The binder covered the N-terminal tail of the target, a DUF6455 domain-containing protein from Gemmobacter, together with the adjoining helical surface and an acidic loop. The tail offered hydrophobic side chains and exposed backbone, while the helices mixed nonpolar patches with polar and charged groups.

Target sequence: MLANPRTQAHIQLMTRMARVVGADLDHLGDAEWSVALERCCACANPGSCEDWLDDNSDGAPQPPRFCPNRKLMTAAAG

The binder was an antibody Fv, with its heavy chain (HC) and light chain (LC) each numbered sequentially.

Starting design: VH: EVKLVESGGGLVAPGGSLKLSCAASGFTFSKYFMSWVRQTPEKRLEWVAYISISGSETYYPDTVKGRFTISRDNAKNTLYLQMSSLKSEDTAIYYCIRVARRSSYWGQGTTLTVSS VL: DVLMTQTPLSLPVSLGDQASISCRSSQTVFYNPYFIGLEWYLQKPGQSPKLLIYRVSNRASGVPDRFSGSGSGTDFTLKISRVEAEDLGVYYCFQSLHYPATFGGGTKLEIK

The predicted pose of the binder on its target:
Amino acid sequence: MLANPRTQAHIQLMTRMARVVGADLDHLGDAEWSVALERCCACANPGSCEDWLDDNSDGAPQPPRFCPNRKLMTAAAG
Amino acid sequence: EVKLVESGGGLVAPGGSLKLSCAASGFTFSKYFMSWVRQTPEKRLEWVAYISISGSETYYPDTVKGRFTISRDNAKNTLYLQMSSLKSEDTAIYYCIRVARRSSYWGQGTTLTVSS
Amino acid sequence: DVLMTQTPLSLPVSLGDQASISCRSSQTVFYNPYFIGLEWYLQKPGQSPKLLIYRVSNRASGVPDRFSGSGSGTDFTLKISRVEAEDLGVYYCFQSLHYPATFGGGTKLEIK
């Protein structure tokens, strides 16, 4: 029950980032996933995130340095 | 065991104010988004308010925007709903909800009646 | 606001019957490879609502496999393969893709 457009936009960016770097977010518990989403919602760089995702749509080894979930995504990519 | 216990409901005259509380236990409250949903006497369910983990972002439908304020105290594991300028159409059972990707836990509800 | 229309409003059944409840949205609730915000809830008599199905078709923890959800676009369905007495109550669909999040009007499942 995530009931606002901004949260949904950040869910899309977060899951798109996970796909680009090969991270498996489905193994996160609900609390971990919620905290990751809060980080993404507080991120100051959503436009840069979207540009980076467009430029790296074929894949990348890790998220950009500004991504607040960079450590999480790198660990989940294994 | 996850528990959400709402309190503070009662009878209020139109134009009045009331503050609801929801005491949370059995989980790490500060890691979850929270929401209020109400159920009218006609059994209709309506989303009322949503708050981010830190409390920094809050959202409301137009029907309550400007009259209701959701807040949280993560140190006290408590969610709040401050209601003002109450109308008869605000009469409902108010449920506290723990929101998650794969789960949604509802409290037992507290009843607000707005009547002259 | 997205209107969620449920049919039927009341569904009388015998125990052991299959039941089917429809939810139609006034705007498309598309599958997004990142997110779908279509849920089903059951409110049993005297209880608060409980989550049955999230993301159209995923059963919440502890929900029996006789419950299944399906659909896409504007048309969504909840099915109960063999109705048991503990399944009686009011079923609500819910969308959170479009702001504001909205519930359907409910379908009462009751014994004939």
């Amino acid at each position: 029950m995530l009931a606002n457009p901004r949260t949904q936009a950040h869910i899309q960016l977060m899951t798109r980032m996970a796909r680009v770097v090969g991270a498996d977010l489905d193994h996160l518990g609900d609390a971990e996933w919620s905290v990751a989403l809060e980080r993404c919602c507080a991120c100051a760089n959503p436009g840069s995130c979207e540009d980076w995702l467009d430029d790296n749509s074929d894949g990348a080894p890790q998220p950009p340095r500004f991504c607040p979930n960079r450590k999480l995504m790198t660990a989940a990519a294994g | 065991e996850v528990k959400l216990v709402e309190s503070g409901g009662g009878l209020v005259a139109p134009g009045g104010s009331l503050k609801l509380s929801c005491a949370a236990s059995g989980f790490t409250f500060s890691k979850y988004f929270m929401s209020w949903v109400r159920q009218t006497p006609e059994k209709r369910l309506e989303w009322v308010a949503y708050i981010s983990i830190s409390g920094s972002e809050t959202y409301y439908p137009d029907t309550v925007k400007g009259r209701f304020t959701i807040s949280r105290d993560n140190a006290k594991n408590t969610l709040y709903l401050q209601m003002s300028s109450l109308k008869s159409e605000d009469t409902a059972i108010y449920y506290c909800i723990r929101v998650a990707r794969r789960s949604s836990y509802w409290g037992q509800g507290t009843t607000l009646t707005v009547s002259s | 606001d997205v209107l969620m229309t449920q049919t039927p409003l009341s569904l009388p059944v015998s125990l052991g019957d299959q039941a089917s409840i429809s939810c139609r949205s006034s705007q498309t609730v598309f599958y997004n490879p990142y997110f779908i915000g279509l849920e089903w809830y059951l409110q049993k008599p005297g209880q608060s609502p409980k989550l049955l199905i999230y993301r159209v078709s995923n059963r919440a923890s502890g929900v029996p496999d006789r419950f299944s959800g399906s659909g896409s676009g504007t048309d969504f369905t909840l099915k109960i393969s063999r109705v048991e007495a503990e399944d009686l109550g009011v079923y609500y669909c819910f969308q959170s893709l479009h702001y504001p999040a909205t519930f359907g009007g409910g379908t009462k499942l009751e014994i004939k």

Every structure and binding outcome here was computed, and nothing was measured. Each round edited the best design so far, called the template, and was compared with it.

## Round 1: HC 33, HC 54 and LC 34

According to the structural model, F to S at HC position 33, S to N at HC position 54 and Y to L at LC position 34 together greatly decreased binding. HC F33 had rested against target S34, L37 and E38, HC S54 had hydrogen-bonded to target E38, and LC Y34 had covered target Q12, T15, R16 and R19. The variant could not be placed reliably, and no single edit could be blamed.

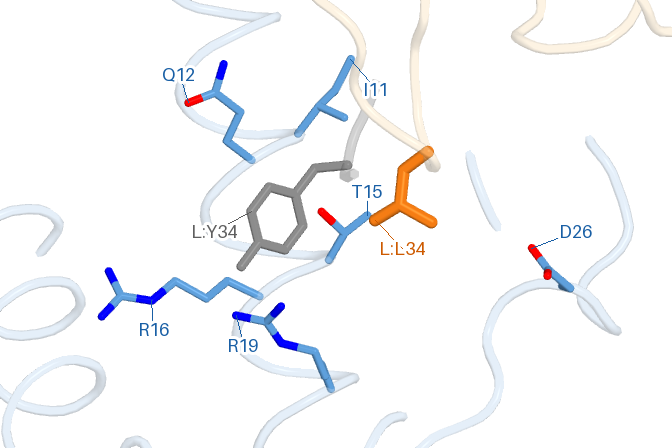
Y to L at LC position 34, overlaid on the earlier pose, with the old side chain gray, the new one orange and target I11, Q12, T15, R16, R19 and D26 blue. Only one of the repeated predictions is pictured each time, with dashes for its possible hydrogen bonds; the description keeps to bonds found in a majority of the models.

## Round 2: HC 33

The computed annotation for F to D at HC position 33 was affinity-reducing. No dependable pose emerged. Aspartate removed the ring that had met target S34, L37 and E38, and its charge may have repelled that glutamate.

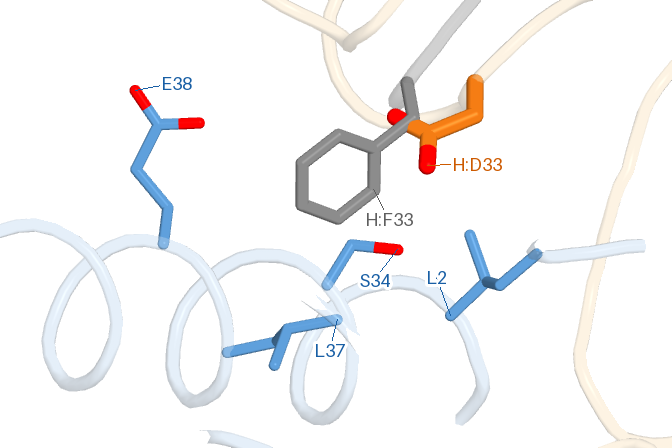
F to D at HC position 33, with target L2, S34, L37 and E38.

## Round 3: HC 53

With I to Y at HC position 53, predicted recognition of the target was poorer. This CDR-H2 isoleucine had fitted against target S34, V35 and E38, and its backbone had hydrogen-bonded to the glutamate. The variant's placement was uncertain, but tyrosine was plausibly too bulky.

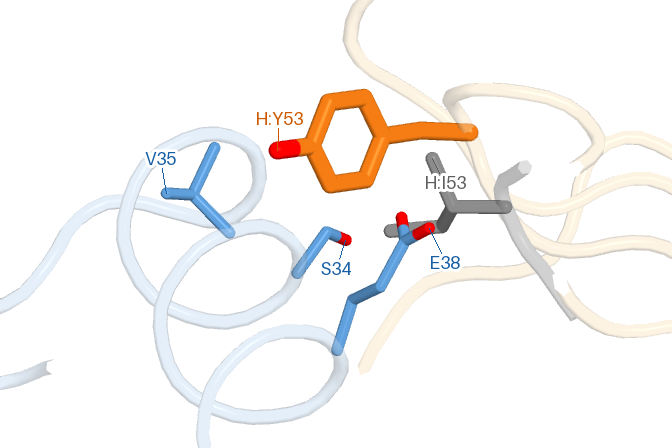
I to Y at HC position 53, with target S34, V35 and E38.

## Round 4: HC 103

In the model, S to D at HC position 103 left binding essentially unaffected. The serine's hydrogen bond to target D30 gave way to a marginal contact. Meanwhile, HC R101 gained a hydrogen bond to the backbone of target L28 and LC Y41 reached target M1, perhaps compensating. The edit was not kept.

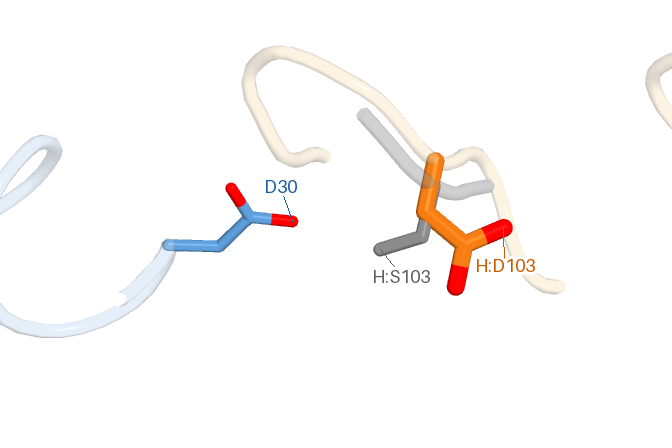
S to D at HC position 103, with target D30.

## Round 5: HC 31 and HC 101

The prediction for K to D at HC position 31 with R to G at HC position 101 was strongly affinity-reducing. The lysine had lain against target A31 and V35, while the arginine had formed a salt bridge with target D26 and leaned on target W33. No reliable pose remained. Losing positive charge near an acidic surface probably hurt, although the edits were not separated.

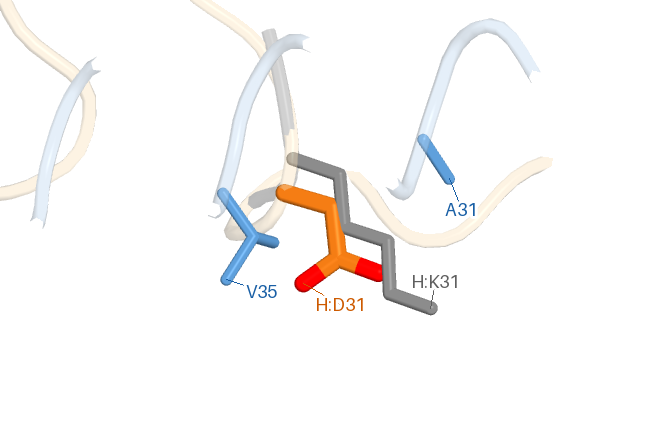
K to D at HC position 31, with target A31 and V35.

## Round 6: HC 33

In the variant with F to L at HC position 33, modelled recognition was poorer. Leucine still met target S34 but no longer reached target L37 or E38, suggesting that hydrophobicity could not replace the ring's reach. Elsewhere, LC R55 gained a salt bridge to target D26, and LC E39 lost its hydrogen bond to the backbone of target M1.

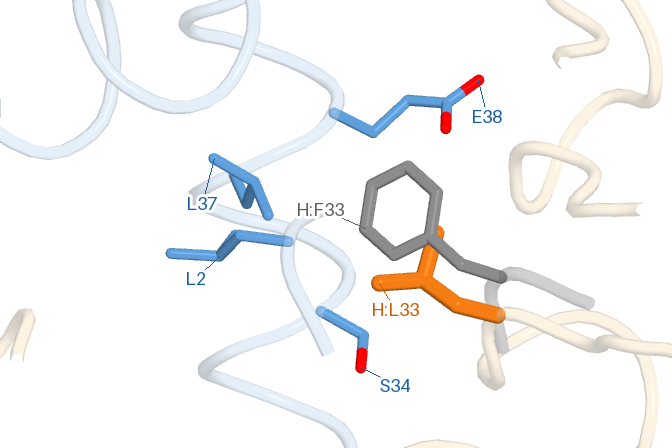
F to L at HC position 33, with target L2, S34, L37 and E38.

## Round 7: HC 100

According to the model, A to Y at HC position 100 sharply decreased binding. This small CDR-H3 residue had sat directly against target D30. There was probably no room for a ring, although the variant gave no trustworthy pose to confirm a clash.

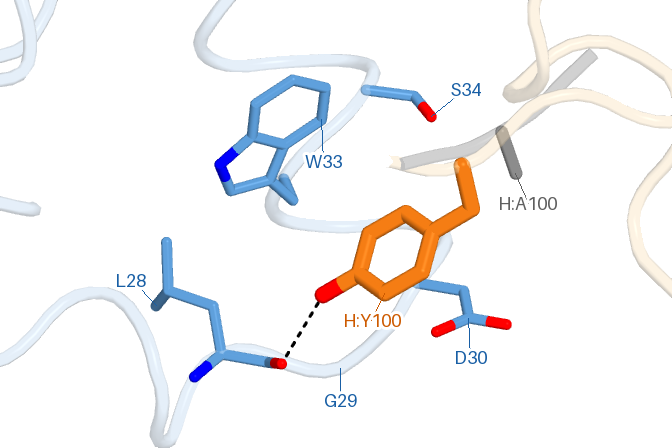
A to Y at HC position 100, with target L28, G29, D30, W33 and S34.

## Round 8: LC 39 and LC 99

The computed annotation for E to T at LC position 39 with Y to Q at LC position 99 was affinity-reducing. Threonine lost the glutamate's hydrogen bond to the backbone of target M1, and glutamine touched target A3 instead of N4 and P5. Although LC S96 picked up a bond to target M1, that methionine lost its packing with HC V37, HC I97 and LC F94. The pair apparently loosened the seating of the tail.

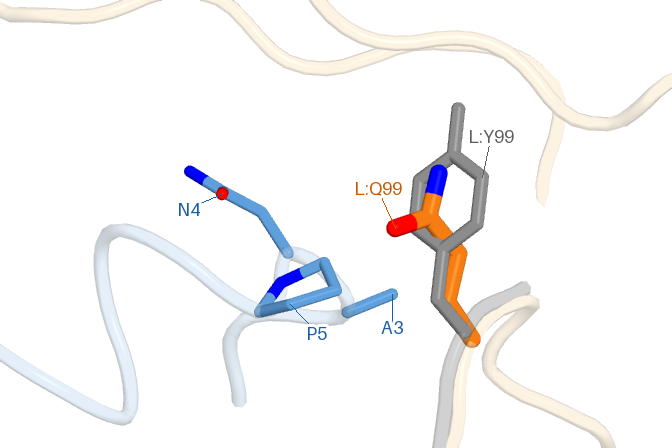
Y to Q at LC position 99, with target A3, N4 and P5.

## Round 9: HC 50 and HC 102

With Y to R at HC position 50 and R to K at HC position 102, predicted recognition was better. HC R50 retained the tyrosine's contact with target L2 and added hydrogen bonds to target T7 and the backbone of target M1. HC K102 gave up the salt bridge to target D26 but still bonded to that residue's backbone, while its own backbone bonded to target D30.

The new polar contacts seemingly outweighed losses elsewhere, including the bonds from LC E39 to target M1 and LC S96 to target Q8. Neither edit could be credited alone, and both entered the template.

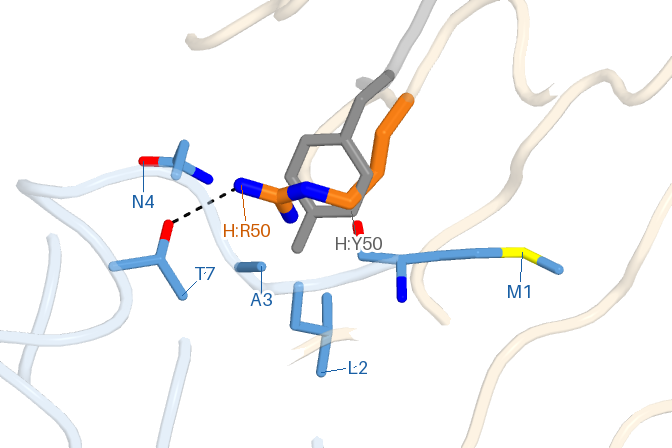
Y to R at HC position 50, with target M1, L2, A3, N4 and T7.

## Round 10: HC 50

In the structural model, R to G at HC position 50 decreased binding. Glycine kept none of the arginine's contacts with target M1, L2 and T7. HC V37 also lost target M1, and HC Y59 lost its hydrogen bond to target N4, suggesting that a large side chain here helped to hold the tail in place.

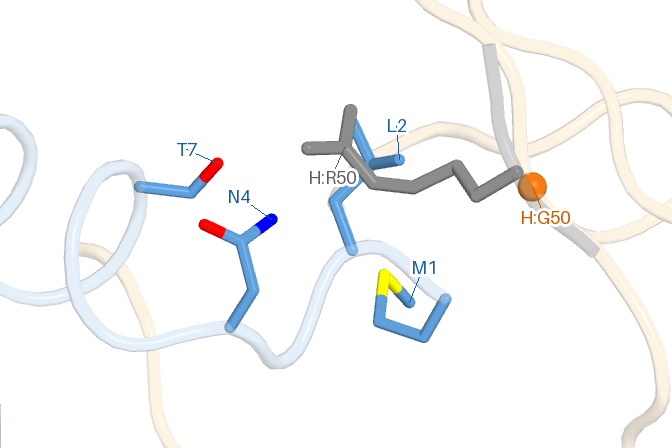
R to G at HC position 50, with target M1, L2, N4 and T7.

## Round 11: HC 59, LC 96 and LC 99

Together, Y to Q at HC position 59, S to D at LC position 96 and Y to T at LC position 99 were predicted to be affinity-reducing. HC Q59 lost the tyrosine's packing and hydrogen bond with target N4. LC T99 kept target A3 but lost target N4 and P5, while LC position 96 only grazed the tail before and after. Removing aromatic cover was a plausible cause, though no edit was isolated.

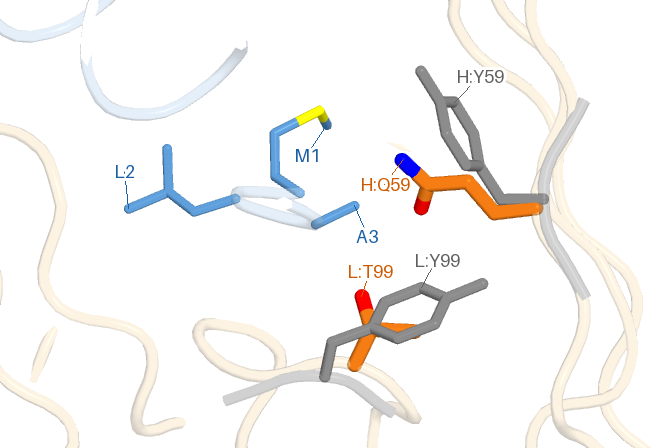
Y to T at LC position 99 and Y to Q at HC position 59, with target M1, L2 and A3 and the old binder overlaid on the new pose.

## Round 12: HC 52

In the variant with S to D at HC position 52, predicted recognition was far poorer. The serine had only brushed target E38, so lost contacts did not explain the result. Repulsion beside the glutamate held by HC I53 and S54 was a reasonable inference, but the variant had no reliable pose.

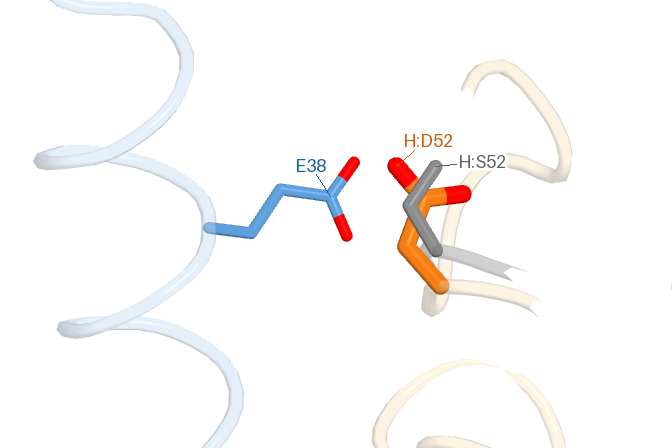
S to D at HC position 52, with target E38.

## Round 13: LC 99

According to the model, Y to E at LC position 99 decreased binding. The CDR-L3 tyrosine had spanned target A3, N4 and P5, whereas glutamate met only the proline. Hydrogen bonds from HC Y59 to target N4 and from the HC S103 backbone to target D30 also disappeared. A broad ring seemed to suit this uncharged stretch better than a flexible acid.

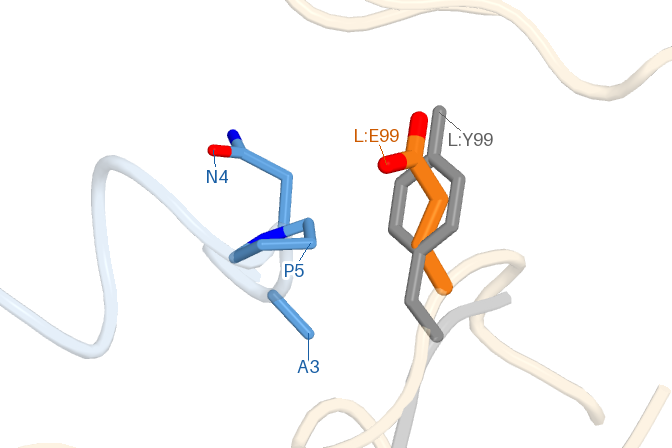
Y to E at LC position 99, with target A3, N4 and P5.

## Round 14: HC 53

The computed annotation for I to L at HC position 53 was affinity-enhancing. Leucine preserved the packing with target S34, V35 and E38, along with the backbone hydrogen bond. HC R50 gained a bond to target N4, and HC F33 lost touch with target E38. These contacts did not clearly explain the gain, though leucine's branching may have fitted the helix better. The edit joined the template.

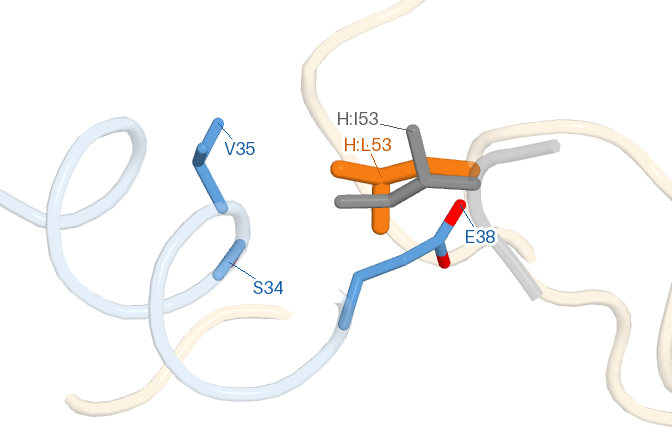
I to L at HC position 53, with target S34, V35 and E38.

## Round 15: HC 50, LC 31 and LC 99

With R to Y at HC position 50, Y to L at LC position 31 and Y to F at LC position 99, modelled recognition was better. The restored HC Y50 lay against target L2 and hydrogen-bonded to its backbone, replacing the arginine's bonds to target M1, N4 and T7. LC L31 settled against target Q8, I11 and Q12, where tyrosine had made no lasting contact. LC F99 covered target L2, A3 and N4, giving up target P5.

HC W47 also gained target L2, while target M1 left HC V37 and I97 and met HC F33. The reseated tail and added helix packing may both have helped. All three edits entered the template, their separate effects unknown.

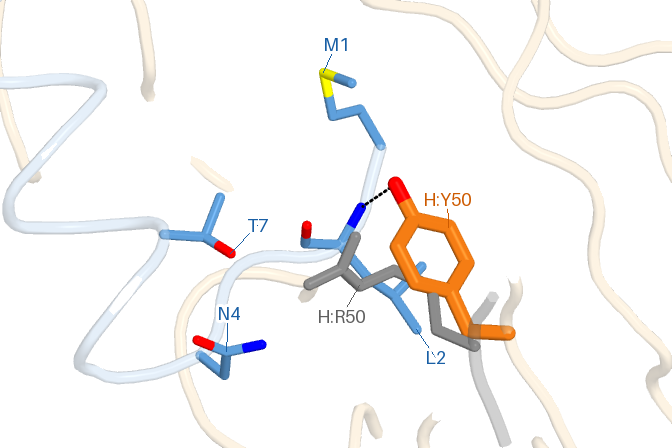
R to Y at HC position 50, with target M1, L2, N4 and T7.

## Round 16: HC 33

In the model, F to Y at HC position 33 left binding about the same. The ring still met target M1 and S34, and a new hydrogen bond to target E38 perhaps offset the lost contact with target L37. The template kept phenylalanine.

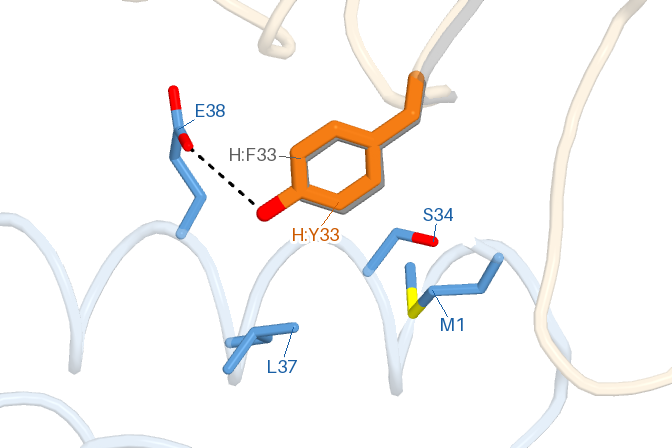
F to Y at HC position 33, with target M1, S34, L37 and E38.

## The resulting design

The best design came from round 15 and was predicted to bind far better than the start, with a confidently modelled interface. It carried I to L at HC position 53, R to K at HC position 102, Y to L at LC position 31 and Y to F at LC position 99.

Final design: VH: EVKLVESGGGLVAPGGSLKLSCAASGFTFSKYFMSWVRQTPEKRLEWVAYISLSGSETYYPDTVKGRFTISRDNAKNTLYLQMSSLKSEDTAIYYCIRVARKSSYWGQGTTLTVSS VL: DVLMTQTPLSLPVSLGDQASISCRSSQTVFLNPYFIGLEWYLQKPGQSPKLLIYRVSNRASGVPDRFSGSGSGTDFTLKISRVEAEDLGVYYCFQSLHFPATFGGGTKLEIK

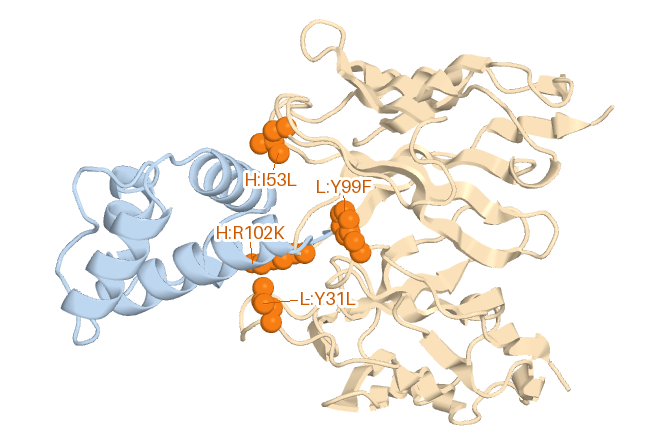
The whole final complex, with the target pale blue, the binder pale orange and side chains that differ from the start as orange spheres.

## What the predictions favored

Around the target's tail, the predictions favored large side chains: tyrosine or arginine at HC 50, an aromatic ring at LC 99 and, less certainly, tyrosine at HC 59. Leucine at LC 31 added packing around target I11, though it was tested only in combination.

Along target S34 to E38, they favored an aromatic residue at HC 33 and an aliphatic one, preferably leucine, at HC 53. Near target D26 and D30, the favored design had a small residue at HC 100 and basic residues at HC 101 and 102.

They disfavored tyrosine's bulk at HC 53 and 100, glycine at HC 50, and acids at HC 33, HC 52 and LC 99. Aspartate was tolerated at HC 103, so the predicted cost of negative charge depended on where it sat.